Designing a minibinder for a YCII-related protein

The target is a YCII-related domain-containing protein from Actinomycetota.

Target sequence: MAKYLIYFNQQWVGEHSQEWFLSRVAPSMAVIDAMKEAGVYVFAGGLEEGGPVFAADATSGTVRITDGPFAETAEHLGGFTVIDVPDLETAKMWAGRQAEGCGWPQELRLFGPEPDLGD

Starting binder: PVYTKEDSVFLWMLAKMAFKRIGKEFKPKPGIDPENISDEQMNKVYSLIMYLIENGKTPEEIAETLKKVYFQ

Predicted complex (target, then binder):
């Protein structure tokens, strides 16, 4: 079993009508329900569209908080789903179903190994 | 049934995206701000959307209901 992040940047959503977004609710619900029924659903989060962003940096030796994103890219994390699955092929299948359900691209990334903390 | 952000954050976000799009075209009623809607108010919007889906309403019918309830 390994944890994967299925995520999208807000810019990948595209421009659509309210009716289009409403049309994605039922298909997306079916995917989330299927993840839960399969026992692979861990957690999902959505980030505020257009919400304020702050950067924190202490590499100078002092903590600085600044307005706006730290990164050089214009793309921003929009949302994500964490799944726990047996293998990469299963993870790819769920990423595909998520992309079909919501109607915009998703990326799939493997979580780093979990430290052995003695449970 | 009452639906909240905790039931499915992803679906709650889809509903919010739709509501904000309506707010770009239609003037909200007093006390409604689609760009800065509280989680509590958005839970009510989301619950209405989910109720209408469960009752077989189309995306167009749902959008019309949201316009009548929350917009001028």
């Amino acid at each position: 079993m390994a944890k994967y992040l299925i995520y999208f940047n807000q810019q990948w959503v595209g421009e659509h009508s309210q009716e289009w977004f409403l049309s994605r609710v039922a298909p997306s619900m079916a995917v989330i329900d299927a993840m839960k029924e399969a026992g692979v659903y861990v957690f999902a989060g959505g980030l505020e569209e257009g919400g304020p962003v702050f950067a924190a940096d202490a590499t100078s030796g002092t903590v600085r908080i600044t307005d706006g994103p730290f990164a050089e890219t214009a793309e921003h994390l929009g949302g994500f789903t964490v799944i726990d699955v047996p293998d990469l092929e299963t993870a790819k299948m769920w990423a595909g179903r998520q992309a079909e359900g919501c109607g915009w691209p998703q990326e799939l990334r493997l979580f780093g190994p979990e430290p052995d903390l003695g449970d | 049934p009452v639906y909240t952000k905790e039931d499915s954050v992803f679906l709650w976000m889809l509903a919010k995206m739709a509501f904000k799009r309506i707010g770009k075209e239609f003037k909200p009623k007093p006390g409604i701000d689609p760009e800065n809607i509280s989680d509590e108010q958005m839970n009510k919007v989301y619950s209405l959307i989910m109720y209408l889906i469960e009752n077989g309403k189309t995306p167009e019918e749902i959008a019309e209901t949201l316009k009548k309830v929350y917009f001028q």

Nothing here is measured in a laboratory; every structure and outcome is a computed prediction.

In the model, do the binder changes L to F at position 11 and A to M at position 63 tighten or loosen the complex?

Prediction: They loosen it greatly. In the binder's first helix, F11 keeps leucine's contacts with target V25, S28 and M29 and adds I32. In its third helix, M63 reaches target Q18 as well as E19. Binder F10 loses target S28, but the contacts do not explain so large a setback.

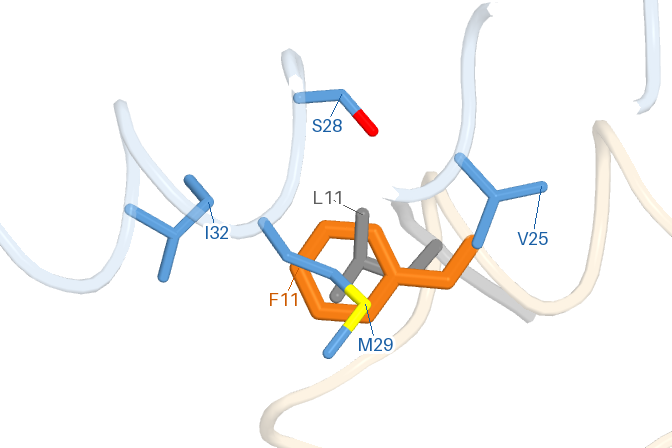
L to F at position 11 beside target V25, S28, M29 and I32, with the old side chain gray, the new orange and the target blue. Each close-up shows one of several predicted models, with close polar atoms joined by dashes; some don't hold up in repeat predictions, and the text doesn't count them.

Judge the candidate with L to R at position 14 and K to M at position 16: does binding drop?

Prediction: Yes, steeply. Binder L14 lies against target R24, V25 and W104, whereas arginine keeps only W104. Methionine gives up binder K16's salt bridge to target E48. Either a charge in a greasy patch or the lost ion pair could be responsible.

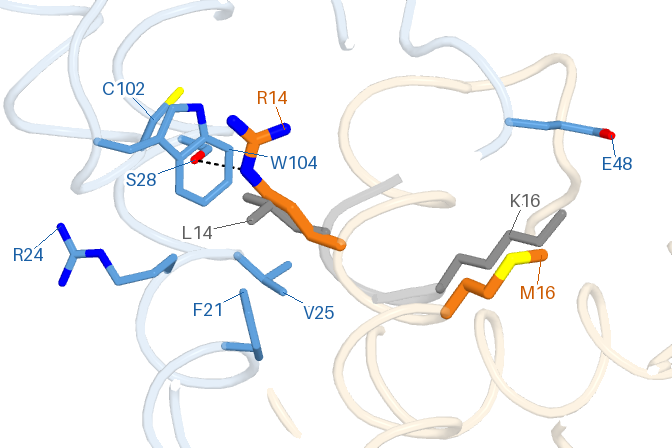
L to R at position 14 and K to M at position 16, with target V25, E48 and W104.

How do F to L at position 10 and P to I at position 59 alter recognition of the target?

Prediction: Recognition worsens. Binder position 10 trades target F8, S28, C102 and W104 for I32 and A44. Binder I59 retains proline's partners, target E19, L22 and S23, but nearby binder E60 and A63 lose E19. The two effects cannot be separated.

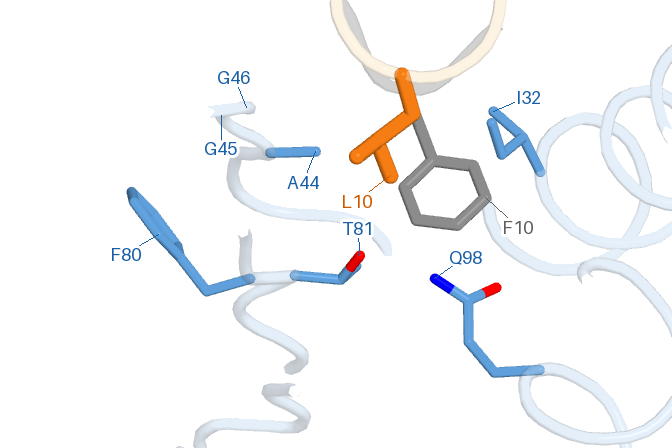
F to L at position 10, near target I32 and A44.

Before K to R at position 16 and R to Y at position 21 go on an order sheet, tell me: do they hurt binding?

Prediction: Yes, binding suffers. Binder R16 preserves the salt bridge to target E48. Binder Y21 still rests on target Q18 and F21 and adds a hydrogen bond to E15, so the contacts offer no clear reason.

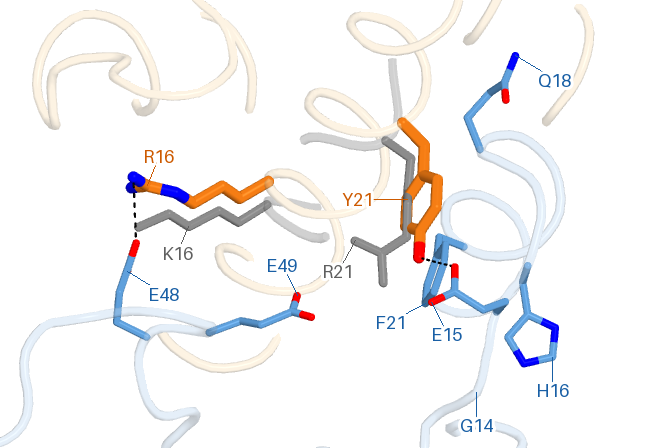
K to R at position 16 and R to Y at position 21, with target E15, Q18, F21 and E48.

Tighter or looser binding after I to S at position 22 and M to V at position 50?

Prediction: Much looser, with no reliable placement of the binder. Binder I22 normally meets target Q18, and M50, in the second helix, meets target M29. Shrinking both may remove too much nonpolar surface.

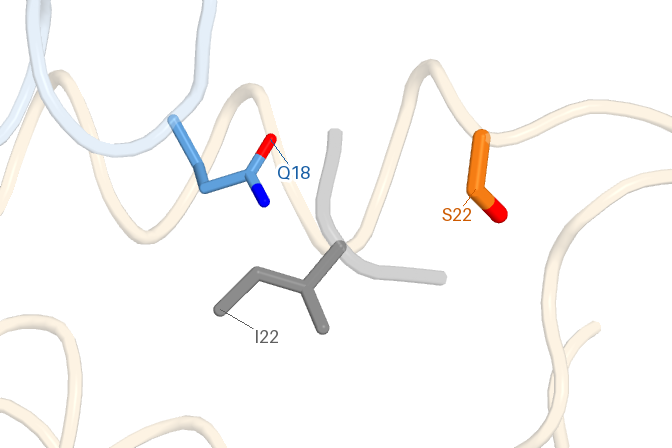
I to S at position 22, overlaid on the earlier pose beside target Q18.

Imagine a candidate differing from the running best only by S to A at position 8 and A to E at position 18. How does its affinity compare?

Prediction: Far lower, and the bound arrangement is uncertain. Binder S8, in a loop, only grazes target I32, while binder A18 sits against target Q18 and L22. Glutamate may be too large or too charged for that spot, though it is not tested alone.

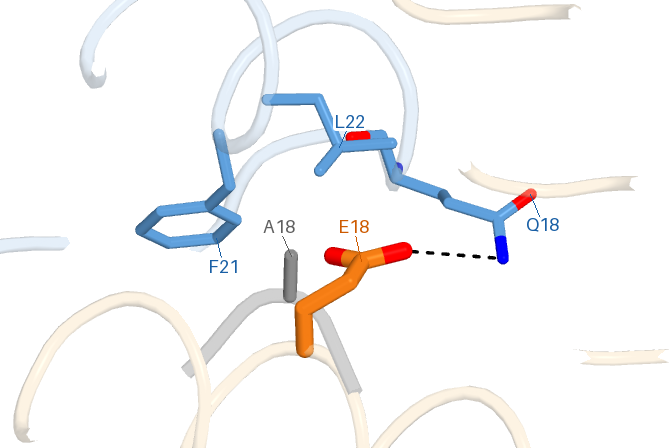
A to E at position 18, with target Q18, F21 and L22.

Does A to F at position 18 tighten or loosen the modelled complex?

Prediction: It loosens it greatly, leaving no trustworthy pose. Since an uncharged ring also fares badly, the likely problem is size: alanine's methyl group seems to fill the room available against target Q18 and L22.

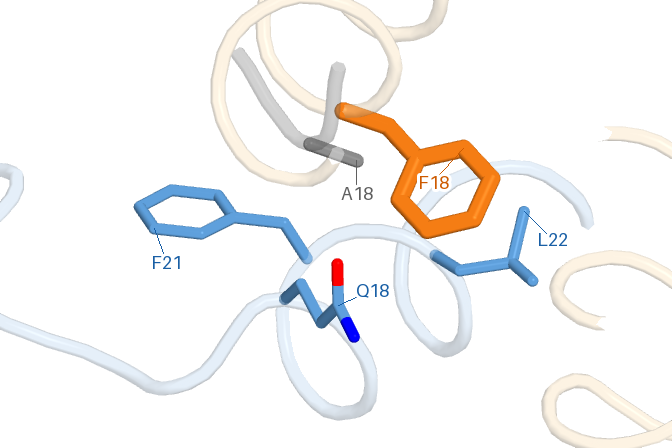
A to F at position 18, with target Q18, F21 and L22.

Judge I to L at position 22: does binding drop?

Prediction: No, it holds about steady. Leucine touches target Q18 as isoleucine does, suggesting that either shape serves. Binder F10 loses target S28 and W104 at no evident cost. The starting design remains the running best.

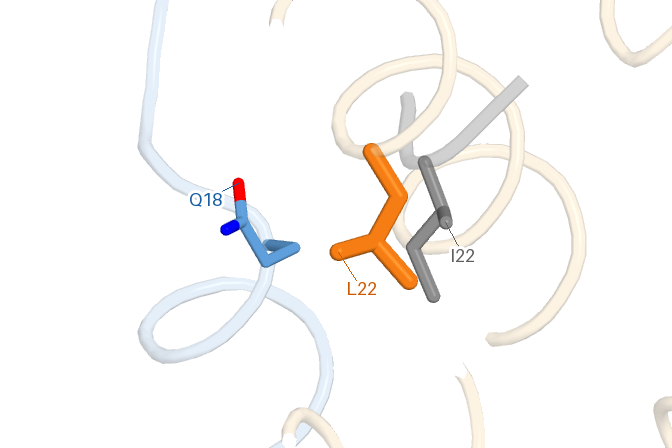
I to L at position 22, beside target Q18.

How do S to N at position 8 and F to I at position 10 alter recognition?

Prediction: Recognition improves, and both changes carry forward. Binder N8 skims target I32, as serine does. Binder I10 gives up the ring's contacts with target F8, S28, C102 and W104 and only brushes I32, A44, T81 and Q98. Binder V9 gains target A44 and binder R21 gains target S17, so perhaps the helix settles more comfortably, although neither change can take sole credit.

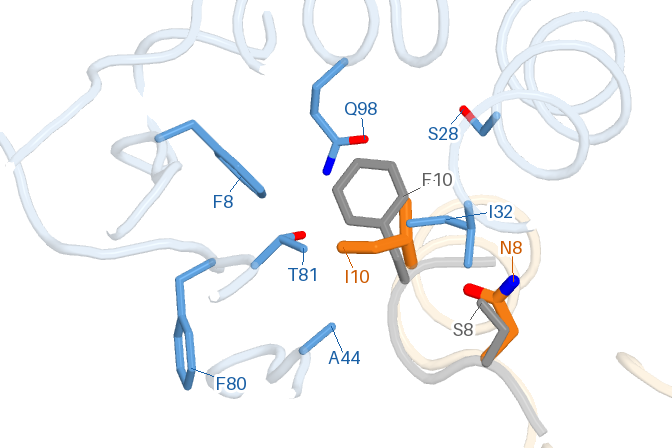
S to N at position 8 and F to I at position 10, with target F8, S28, I32 and A44.

Before anyone orders L to E at position 14 with K to Y at position 67, does the pair hurt binding?

Prediction: Yes, severely, and no dependable complex emerges. Binder K67 hardly reaches target Q18 and E19, whereas binder L14 nestles against target R24, V25 and W104. Both charges tried at position 14 accompany large losses, suggesting a need for hydrophobicity, though each comes with another change.

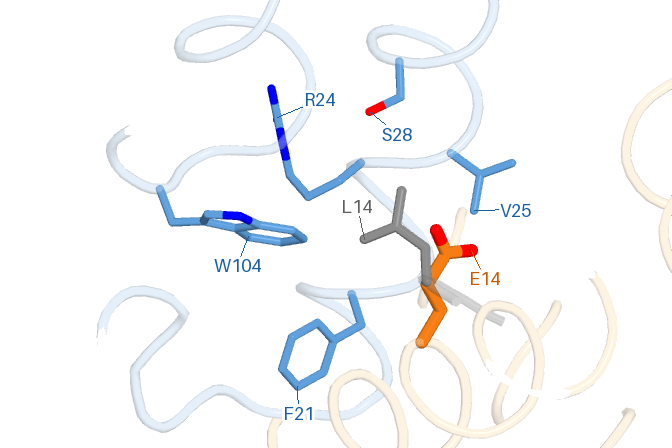
L to E at position 14, overlaid on the earlier pose near target R24, V25 and W104.

Tighter or looser after P to H at position 59?

Prediction: Looser. Both side chains meet target E19, L22 and S23, so the contacts leave this unexplained. Proline's rigidity may help shape the binder's third helix, which would also fit the earlier isoleucine result.

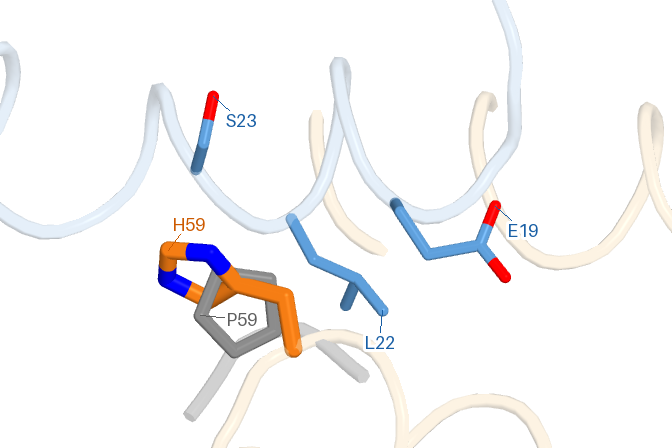
P to H at position 59, with target E19, L22 and S23.

Imagine the running best with only K to R at position 16. How does its affinity compare?

Prediction: Higher, and the change is kept. The salt bridge to target E48 persists, and arginine's broad guanidinium group may engage the carboxylate better. This points to tyrosine at position 21 as the earlier liability, although the background now differs.

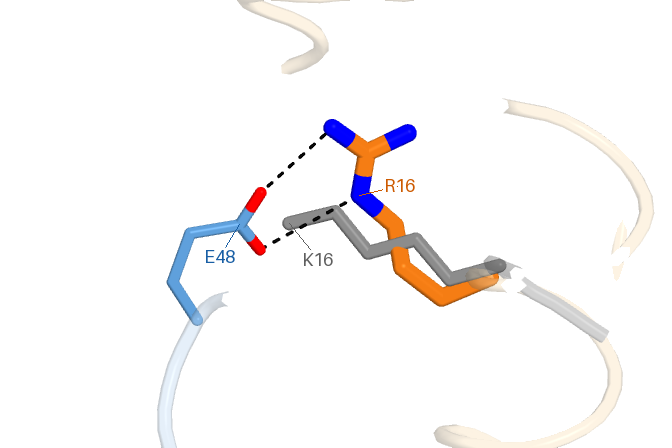
K to R at position 16, beside target E48.

In the model, does M to Q at position 17 tighten or loosen the complex?

Prediction: It loosens it sharply. Binder M17 lies against target V13, F21 and W104. Glutamine keeps only F21 and forms a hydrogen bond to target E49, while binder I10 loses target A44. The polar bond apparently cannot repay the lost hydrophobic packing.

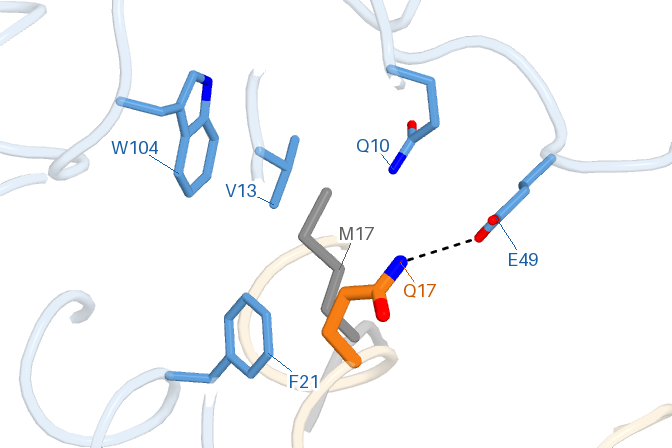
M to Q at position 17, with target V13, F21, E49 and W104.

Judge the candidate with V to P at position 9 and L to I at position 14: does binding drop?

Prediction: No, it climbs, making this the running best. Binder P9 keeps target A44 but leaves G45, and binder I14 exchanges target R24 for F21 while holding V25 and W104. Binder D7 gains a backbone hydrogen bond with target K36, and binder N8 and M13 settle against target I32 and F8, respectively. Proline may suit the helix's start, and isoleucine its aromatic neighbours, but their shares are unknown.

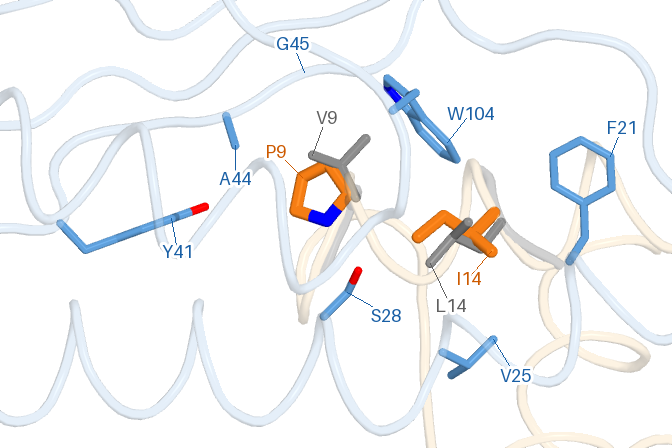
V to P at position 9 and L to I at position 14, with target F21, V25, A44 and W104.

How do L to P at position 11 and I to L at position 14 alter recognition?

Prediction: It is essentially unchanged, and neither change is kept. Binder P11 holds target V25 and M29 but loses S28, and binder L14 returns from target F21 to R24. Proline often disrupts helices, but may be tolerated this near the beginning of one.

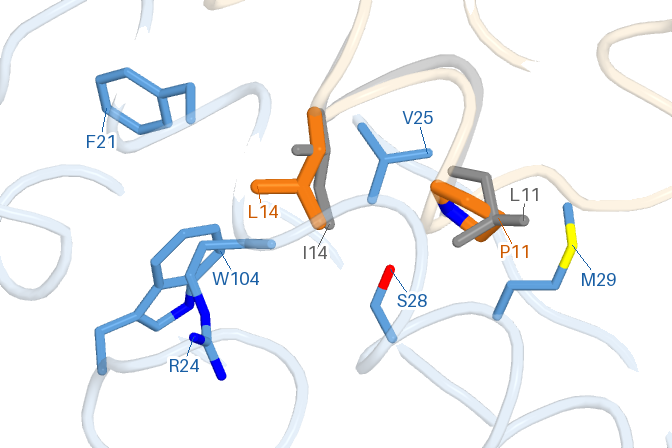
L to P at position 11 and I to L at position 14, with target F21, R24, V25 and M29.

Before P to Y at position 9 goes on an order sheet, does it hurt binding?

Prediction: Yes, binding suffers. Tyrosine extends proline's contact with target A44 to F43 and G45, but binder N8 loses target I32. The bulky ring may disturb the entry to the helix.

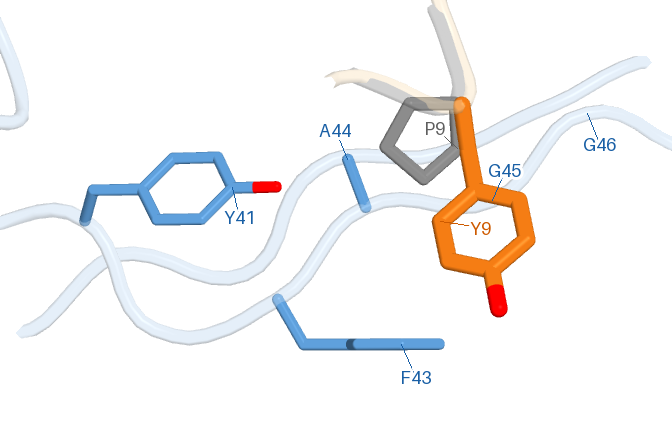
P to Y at position 9, with target F43, A44 and G45.

Tighter or looser after I to L at position 10 and M to Q at position 13?

Prediction: Neither, really, so the running best stands. Binder position 10 touches target A44 either way. Binder Q13 keeps target G46, loses F8 and hydrogen bonds to the backbone of L47, possibly an even trade.

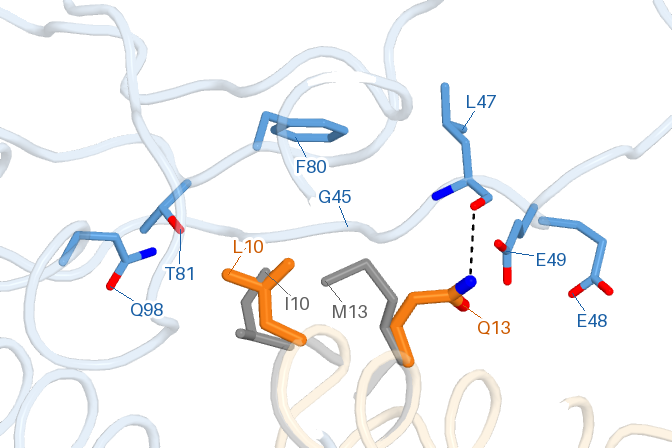
I to L at position 10 and M to Q at position 13, with target G45, L47 and F80.

Imagine a candidate differing from the running best only by L to F at position 11. How does its affinity compare?

Prediction: Lower. The ring retains target V25 and M29 but loses S28. Tested alone, phenylalanine appears too bulky for this face of the target helix, where leucine and the smaller proline are accommodated.

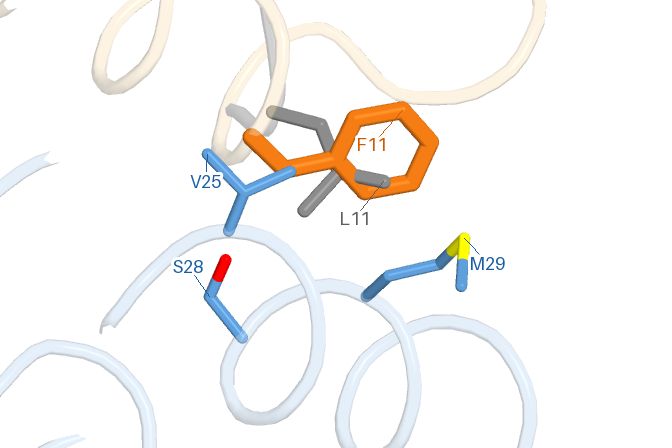
L to F at position 11, with target V25, S28 and M29.

The best design overall carries S to N at position 8, V to P at position 9, F to I at position 10, L to I at position 14 and K to R at position 16. It is predicted to be far better than the start, with a confidently modelled interface.

Final binder: PVYTKEDNPILWMIARMAFKRIGKEFKPKPGIDPENISDEQMNKVYSLIMYLIENGKTPEEIAETLKKVYFQ

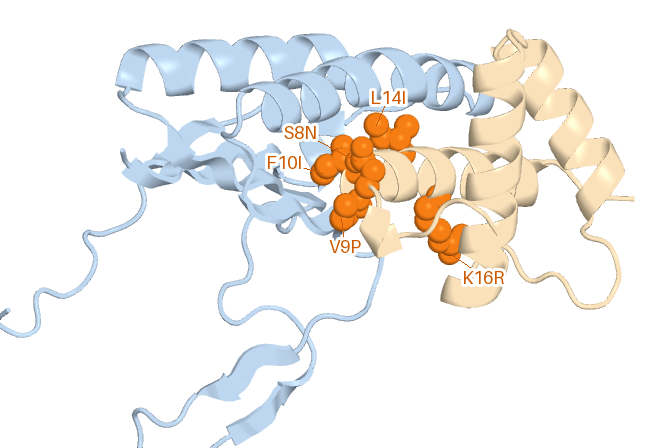
The final complex, with the target pale blue, the binder pale orange and the changed side chains as orange spheres.

What, then, does this target want? The predictions favor a first helix that presents moderately sized nonpolar side chains: binder L11 against target V25, S28 and M29, isoleucine or leucine at position 14 against target V25 and W104, and binder M17 against target V13 and F21. They favor a tiny alanine at binder position 18, and compact P9 and I10 beside target A44. Positive charge suits the target's acidic loop, where binder R16 and K20 pair with target E48 and binder R21 with target E49. The other helices supply supporting contacts, including binder P59 against target E19, L22 and S23.

The predictions disfavor aromatic replacements at binder positions 9, 11 and 18, glutamine at 17 and histidine at 59. Less certainly, because the evidence comes from paired changes, they also disfavor charge at 14, tyrosine at 21 and shrinking 22 and 50 together. Side chains that match the available space and chemistry fare better in the model than those that simply touch more of the target.